The target is an HTH arsR-type domain-containing protein.

Target sequence: MVKSRRSTSTEVLARCCTPGGDAPLSAHEALAMAGDLKVLADPVRLRLLSLIAASEASEACACDLVPSLGRSQPTVSHHLSVLTAAGFVTREQRGRWAWYRVVPERMAALGHAVAAFSDARG

Starting minibinder sequence: PEWLREVERRFRELVRRGRASPLRLYFMVQSVAEAHGVSQEEAARAQLALLRERERIKRARARQ

Predicted structure:
Amino acid sequence: MVKSRRSTSTEVLARCCTPGGDAPLSAHEALAMAGDLKVLADPVRLRLLSLIAASEASEACACDLVPSLGRSQPTVSHHLSVLTAAGFVTREQRGRWAWYRVVPERMAALGHAVAAFSDARG
Amino acid sequence: PEWLREVERRFRELVRRGRASPLRLYFMVQSVAEAHGVSQEEAARAQLALLRERERIKRARARQ
Repeated sequence: MVKSRRSTSTEVLARCCTPGGDAPLSAHEALAMAGDLKVLADPVRLRLLSLIAASEASEACACDLVPSLGRSQPTVSHHLSVLTAAGFVTREQRGRWAWYRVVPERMAALGHAVAAFSDARG
Repeated sequence: PEWLREVERRFRELVRRGRASPLRLYFMVQSVAEAHGVSQEEAARAQLALLRERERIKRARARQ
């Protein structure tokens, strides 16, 4: 009497259809990356990043940022806290006022990850 | 530091498997940094260093 053996399925993936040249994102990975992108997907936060980056030594005082945006202090403070928590800026208390500095490595690292979706060559 | 050794170990594994894409490096470094309480600034610097090393390895393999 001969026992048959079942093979596990063999998976063959078309190379042209896999983003970034390997396995598709898991739901968890997509959620994490979307979270980072959502921090940037806000007009006020983009304006804050631009203002801070354009300032001398790529840092700015909260005292200058609030009037530059034409928004309330609580609104600007909220957006700065979101950027700080996500690591796009650092915050340092200097006496009465907080100072913010862009973290260019954080933006570059995220940008490289995003660009990988278009990297068919490699 | 211990977290950098873990990052380097996982990077070598991704390279060995041919899966060290910029996207995979992003998720790997973020995961290790979170587990070890490492700042996003330090994590980003590590990720950029791995991207440079990845390019060096790609060039070395292209010569063969």

Every structure and binding effect described here is computed, not measured.

## Design 1: S21→D/Y26→Q/A44→Q

The binder's loop residue S21 hydrogen-bonds to target D22. Its Y26, in helix 2, lies against target M33, L110 and A113 and hydrogen-bonds to D36, while its A44, in helix 3, touches target E105 and R106.

The design scores below the start and is dropped. No reliable binding mode emerges. Losing the aromatic ring may cost hydrophobic packing, but the substitutions cannot be judged separately.

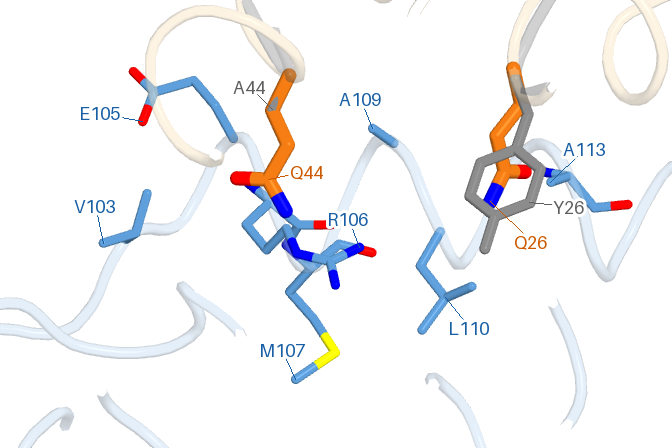
Y26→Q/A44→Q overlaid on the earlier pose near target R106, L110 and A113, with old side chains gray, new ones orange and target residues blue. In every panel, a dashed line is a polar contact in that particular model; the text follows the consensus of the predictions, so the two can differ.

## Design 2: Q40→P

Binder Q40, in helix 3, touches and hydrogen-bonds to target R106. Proline leaves predicted binding about level, so the start is retained. The ring contacts target A86 and R106 without the hydrogen bond. Elsewhere, binder Q30 gains a bond to target D36 and binder E41 leaves target V103, so gains and losses may cancel.

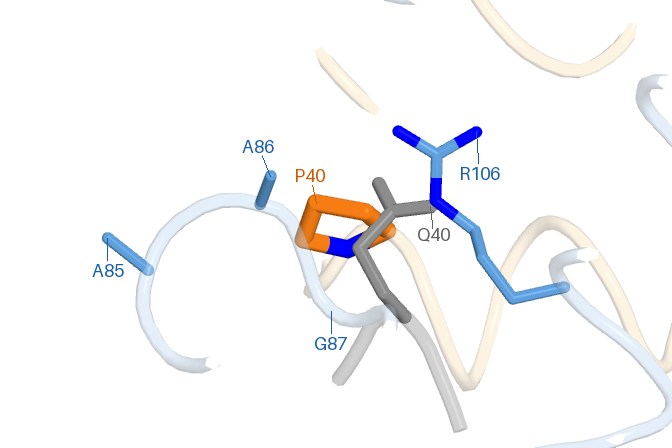
Q40→P beside target A86 and R106.

## Design 3: R45→E

Binder R45, in helix 3, forms a salt bridge with target E105. Reversing its charge is predicted to impair binding, and arginine stays. The modelled complex is uncertain, but repulsion between the glutamates is a likely cause.

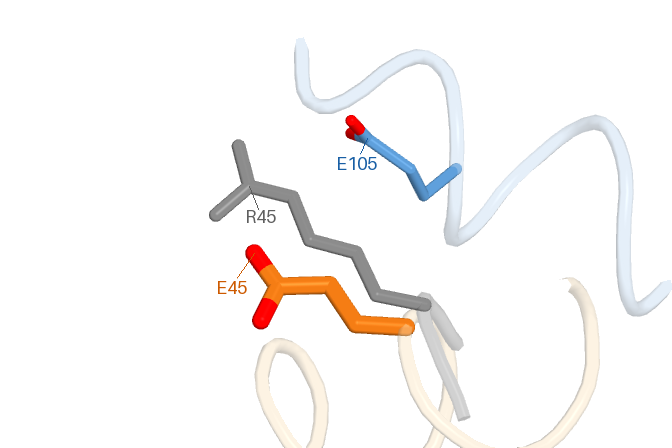
R45→E beside target E105.

## Design 4: Q30→R/L51→E/K58→R

Binder Q30, in helix 2, grazes target R106. In helix 3, L51 rests on target H112, and K58 just reaches target G122.

This design outperforms the start by a wide margin in silico, and all three substitutions are carried forward. R30 touches target A32 and forms a salt bridge with D36. E51 keeps the contact with target H112 and adds a hydrogen bond, while R58 has no stable partner. Binder P22 also meets H112, and binder Q40 loses its bond to target R106. The new polar pairings probably drive the gain, though neither is tested alone.

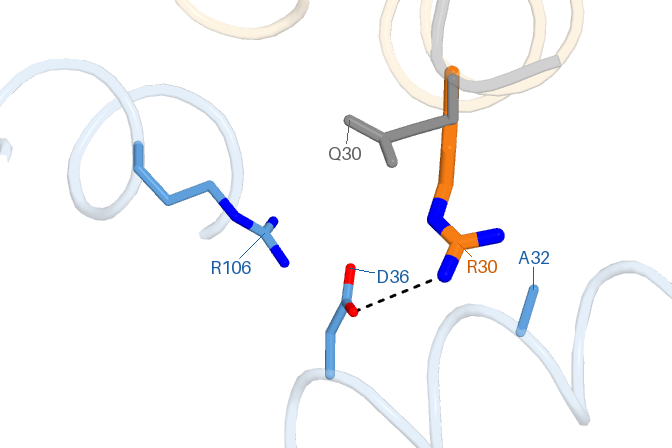
Q30→R with target A32, D36 and R106.

## Design 5: R30→Y/Q47→L/L48→F

Binder R30 pairs with target D36. In helix 3, Q47 touches target A109 and hydrogen-bonds to its backbone, while L48 lies against target E105, A108 and A109.

The combination scores far below the best design so far and is discarded. It cannot be placed confidently on the target. Tyrosine lacks the charge for the salt bridge, leucine's side chain cannot hydrogen-bond, and phenylalanine adds bulk; any of these could contribute.

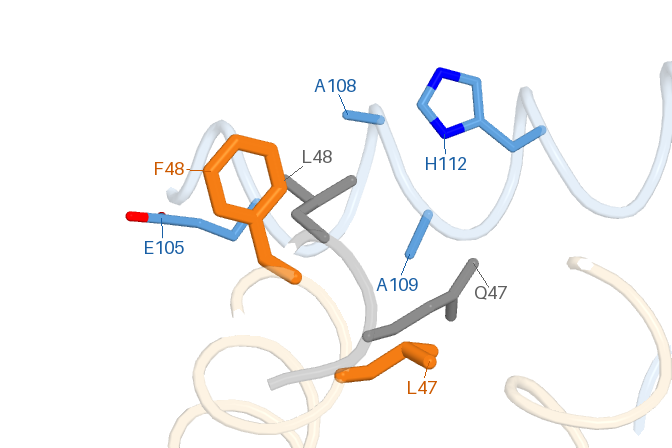
Q47→L/L48→F near target E105, A108 and A109.

## Design 6: E41→I

Binder E41, in helix 3, sits against target V103. Isoleucine is predicted to improve binding and is kept. It touches both G87 and V103 on the target, although binder A44 loses contact with target E105. A branched hydrocarbon plausibly suits the valine better than a carboxylate does, and it removes a negative charge from the vicinity of E105.

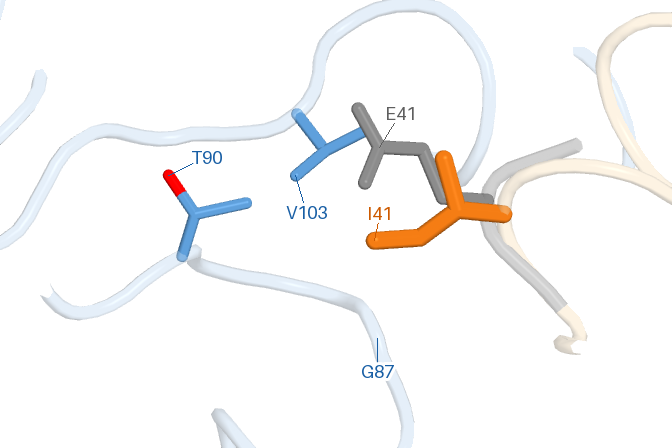
E41→I with target G87, T90 and V103.

## Design 7: R24→K/L48→R

Binder R24, in helix 2, hydrogen-bonds to the backbone of target A23 and forms a salt bridge with E29. Binder L48 covers target E105, A108 and A109.

The pair strongly underperforms design 6 in silico and is dropped. K24 only brushes target A23, and R48 skims target E105 and H112. Lysine apparently cannot reproduce arginine's bonding geometry, and a charged residue at 48 probably suits the alanine patch poorly. Either could explain the loss.

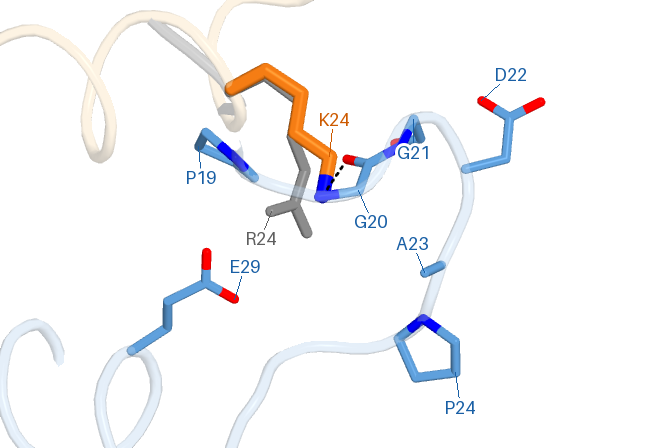
R24→K near target D22, A23 and E29.

## Design 8: Q47→L

Binder Q47 hydrogen-bonds to the backbone of target A109. Substituting leucine alone is predicted to impair binding severely, so glutamine stays. Leucine still touches A109, but the bond is gone, and binder P22 loses target H112. The side chains are similar in size, which suggests that the amide is what matters.

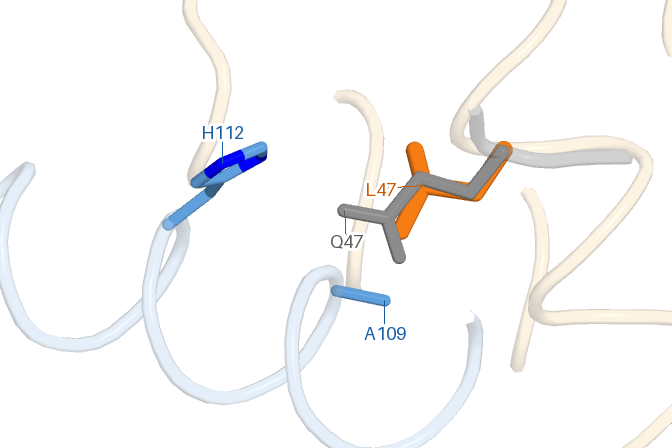
Q47→L beside target A109 and H112.

## Design 9: Q47→R

Arginine now replaces the same glutamine at target A109. The design scores far below design 6 and is set aside. With no dependable model of the complex, contacts cannot explain the result. Arginine can donate hydrogen bonds, but its length or charge may not fit here.

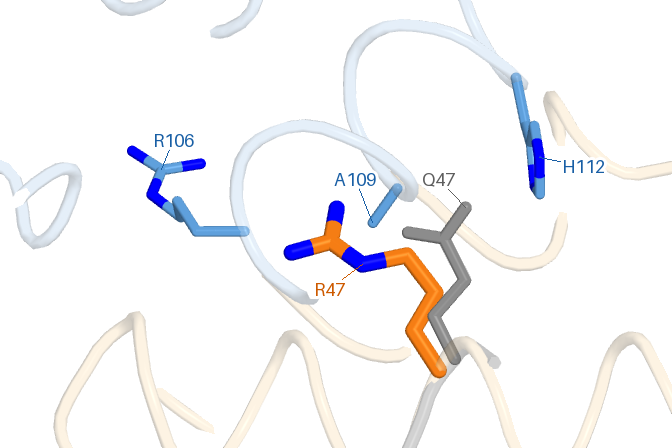
Q47→R with target R106, A109 and H112.

## Design 10: A44→S

Binder A44 rests against target R106. Serine makes essentially no difference to predicted binding, and alanine is retained. S44 touches target E105 as well as R106, so the position seems to tolerate either small side chain.

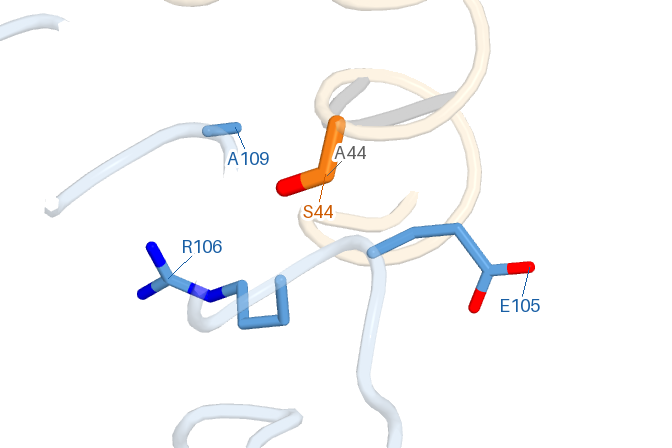
A44→S near target E105 and R106.

## Design 11: R45→Y/Q47→W

Binder R45 leans on target E105, and binder Q47 bonds to the backbone of target A109. The aromatic pair falls far below design 6 in silico and is not kept.

Y45 still touches E105, while W47 spreads over target A108, A109 and H112 without the hydrogen bond. Binder L48 loses both alanines, and binder R24 loses its bond to target A23. Tryptophan may be crowding out its neighbour, although tyrosine's part is unresolved.

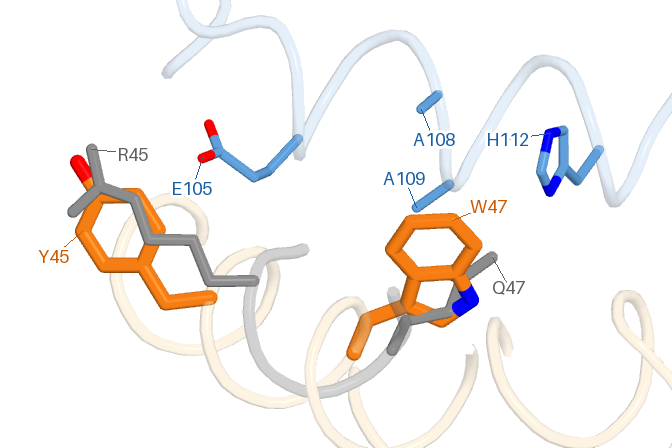
R45→Y/Q47→W with target E105, A108, A109 and H112.

## Design 12: I41→M/Q47→S/L48→M

Along binder helix 3, I41 contacts target G87 and V103, Q47 bonds to target A109, and L48 covers target E105, A108 and A109. The substitutions are predicted to impair binding greatly and are dropped. No convincing bound arrangement appears. Serine may be too short to reach the target backbone, and flexible methionines may fit less snugly than branched side chains.

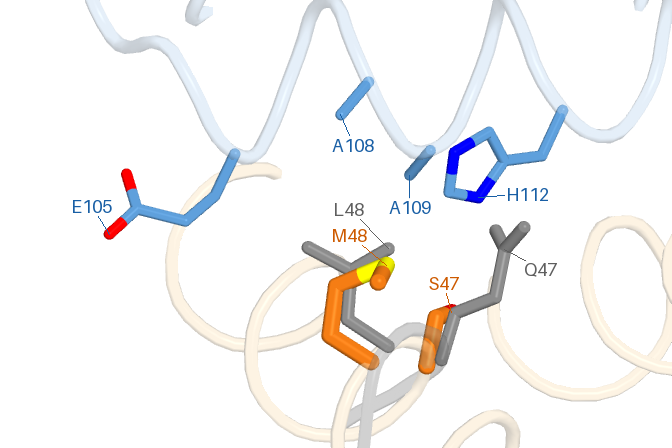
Q47→S/L48→M overlaid on the earlier pose near target E105, A108 and A109.

## Design 13: R45→K/E51→H

Binder R45 touches target E105, and binder E51 hydrogen-bonds to target H112. This design scores far below design 6, which stands. Both new residues stay against their partners, but the bond to H112 disappears, as does that from binder R24 to target A23. These losses may explain the drop, though neither substitution is isolated.

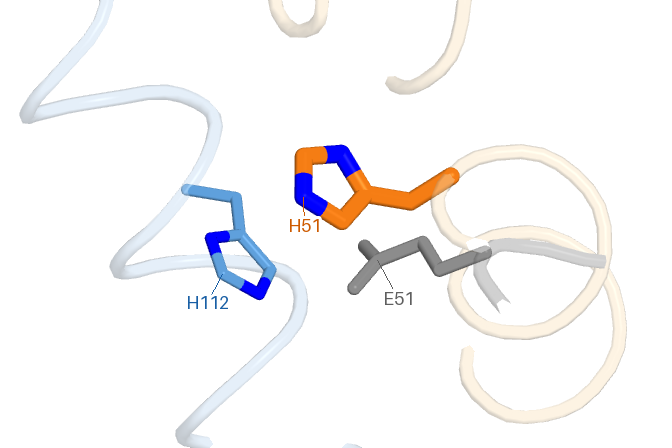
E51→H beside target H112.

## Design 14: Y26→F/F27→W/L48→Q

Binder Y26 bonds to target D36 and covers M33, L110 and A113. Its helix 2 neighbour F27 touches target L25, E29 and M33, and binder L48 meets target E105, A108 and A109.

The design underperforms heavily in silico and is discarded. Its placement is uncertain. Possible causes are the missing hydroxyl at 26, extra bulk at 27 and polarity at 48.

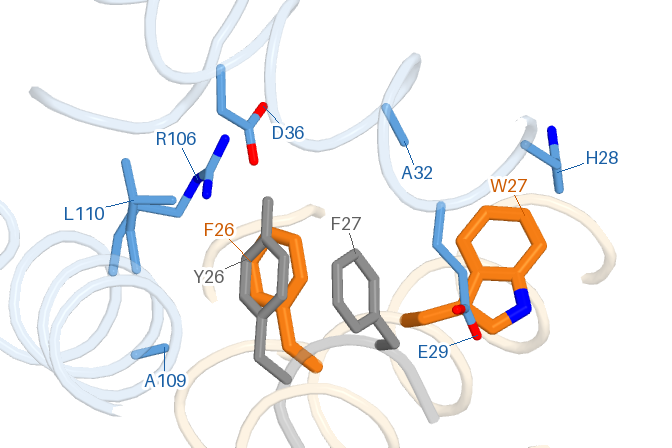
Y26→F/F27→W near target E29, D36 and L110.

## Design 15: F27→L/Q40→P

Binder F27 lies across target L25, E29 and M33, while binder Q40 touches target R106. The pair scores above design 6 and becomes the best design so far.

L27 contacts only target E29, and P40 meets target A86 and R106. Binder R30 gains a hydrogen bond to the backbone of target A32, and binder L23 trades target A113 for M33. Proline alone is neutral in design 2, so the smaller leucine may help by letting helix 2 settle. The background differs, however: Q40 has already lost its hydrogen bond, so proline could also contribute.

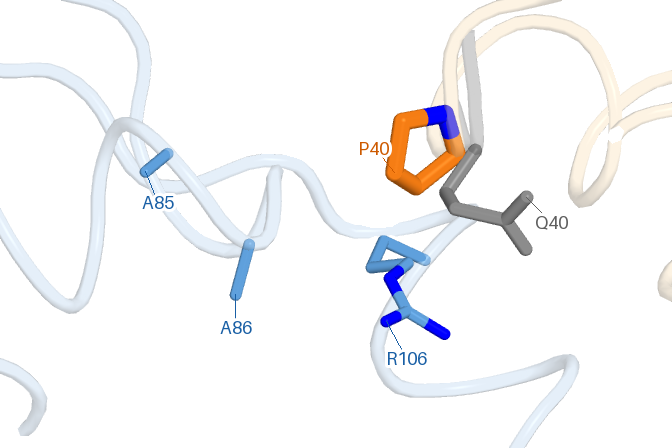
Q40→P with target A85, A86 and R106.

## Design 16: R45→E/E51→L

Binder R45 contacts target E105, and binder E51 hydrogen-bonds to target H112. The substitutions are predicted to impair binding relative to design 15 and are not kept.

E45 has no lasting contact, and L51 touches H112 without bonding. Binder Q47 also loses its bond to target A109. New hydrogen bonds from binder R24 to the target P24 backbone and from binder Y26 to target R106 apparently fail to compensate. Repulsion from E105 may contribute, as in design 3.

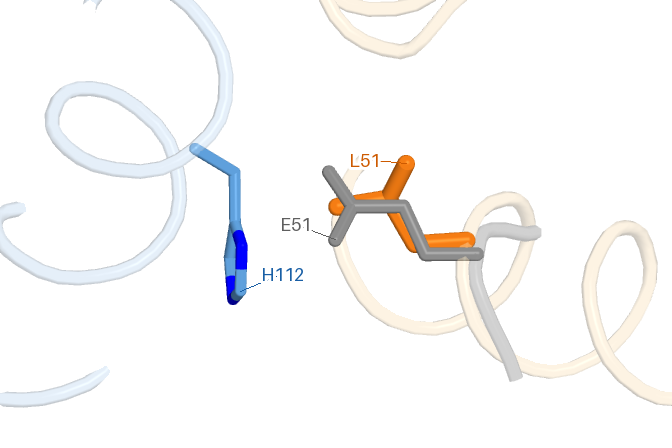
E51→L beside target H112.

## What the target wants

Design 15 is the best overall. It carries F27→L/Q30→R/Q40→P/E41→I/L51→E/K58→R, scores far above the start, and has a confidently predicted interface.

Final sequence: PEWLREVERRFRELVRRGRASPLRLYLMVRSVAEAHGVSPIEAARAQLALERERERIRRARARQ

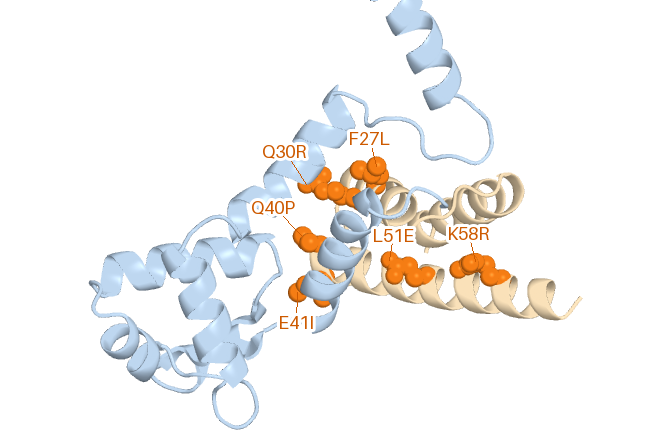
The final complex, with the target pale blue, the binder pale orange and side chains that differ from the start as orange spheres.

On binder helix 2, the predictions favor arginines at 24 and 30, facing target E29 and D36. Binder L23 and Y26 cover the hydrophobic surface around target M33, with the tyrosine also bonding to D36. Leucine is favored at binder position 27 in combination with proline at 40.

On binder helix 3, the clearest preferences come from single substitutions: hydrophobic isoleucine at 41 against target V103, and glutamine at 47 bonding to the backbone of target A109. Position 44 accepts a small alanine or serine. Combined substitutions suggest keeping leucine at 48 over target A108 and A109, and glutamate at 51 as a hydrogen-bond partner for target H112.

The predictions argue against replacing binder Q47 or placing an acid at 45 opposite target E105. Less directly, they also disfavor lysine at 24, and polar, charged or aromatic side chains at 48.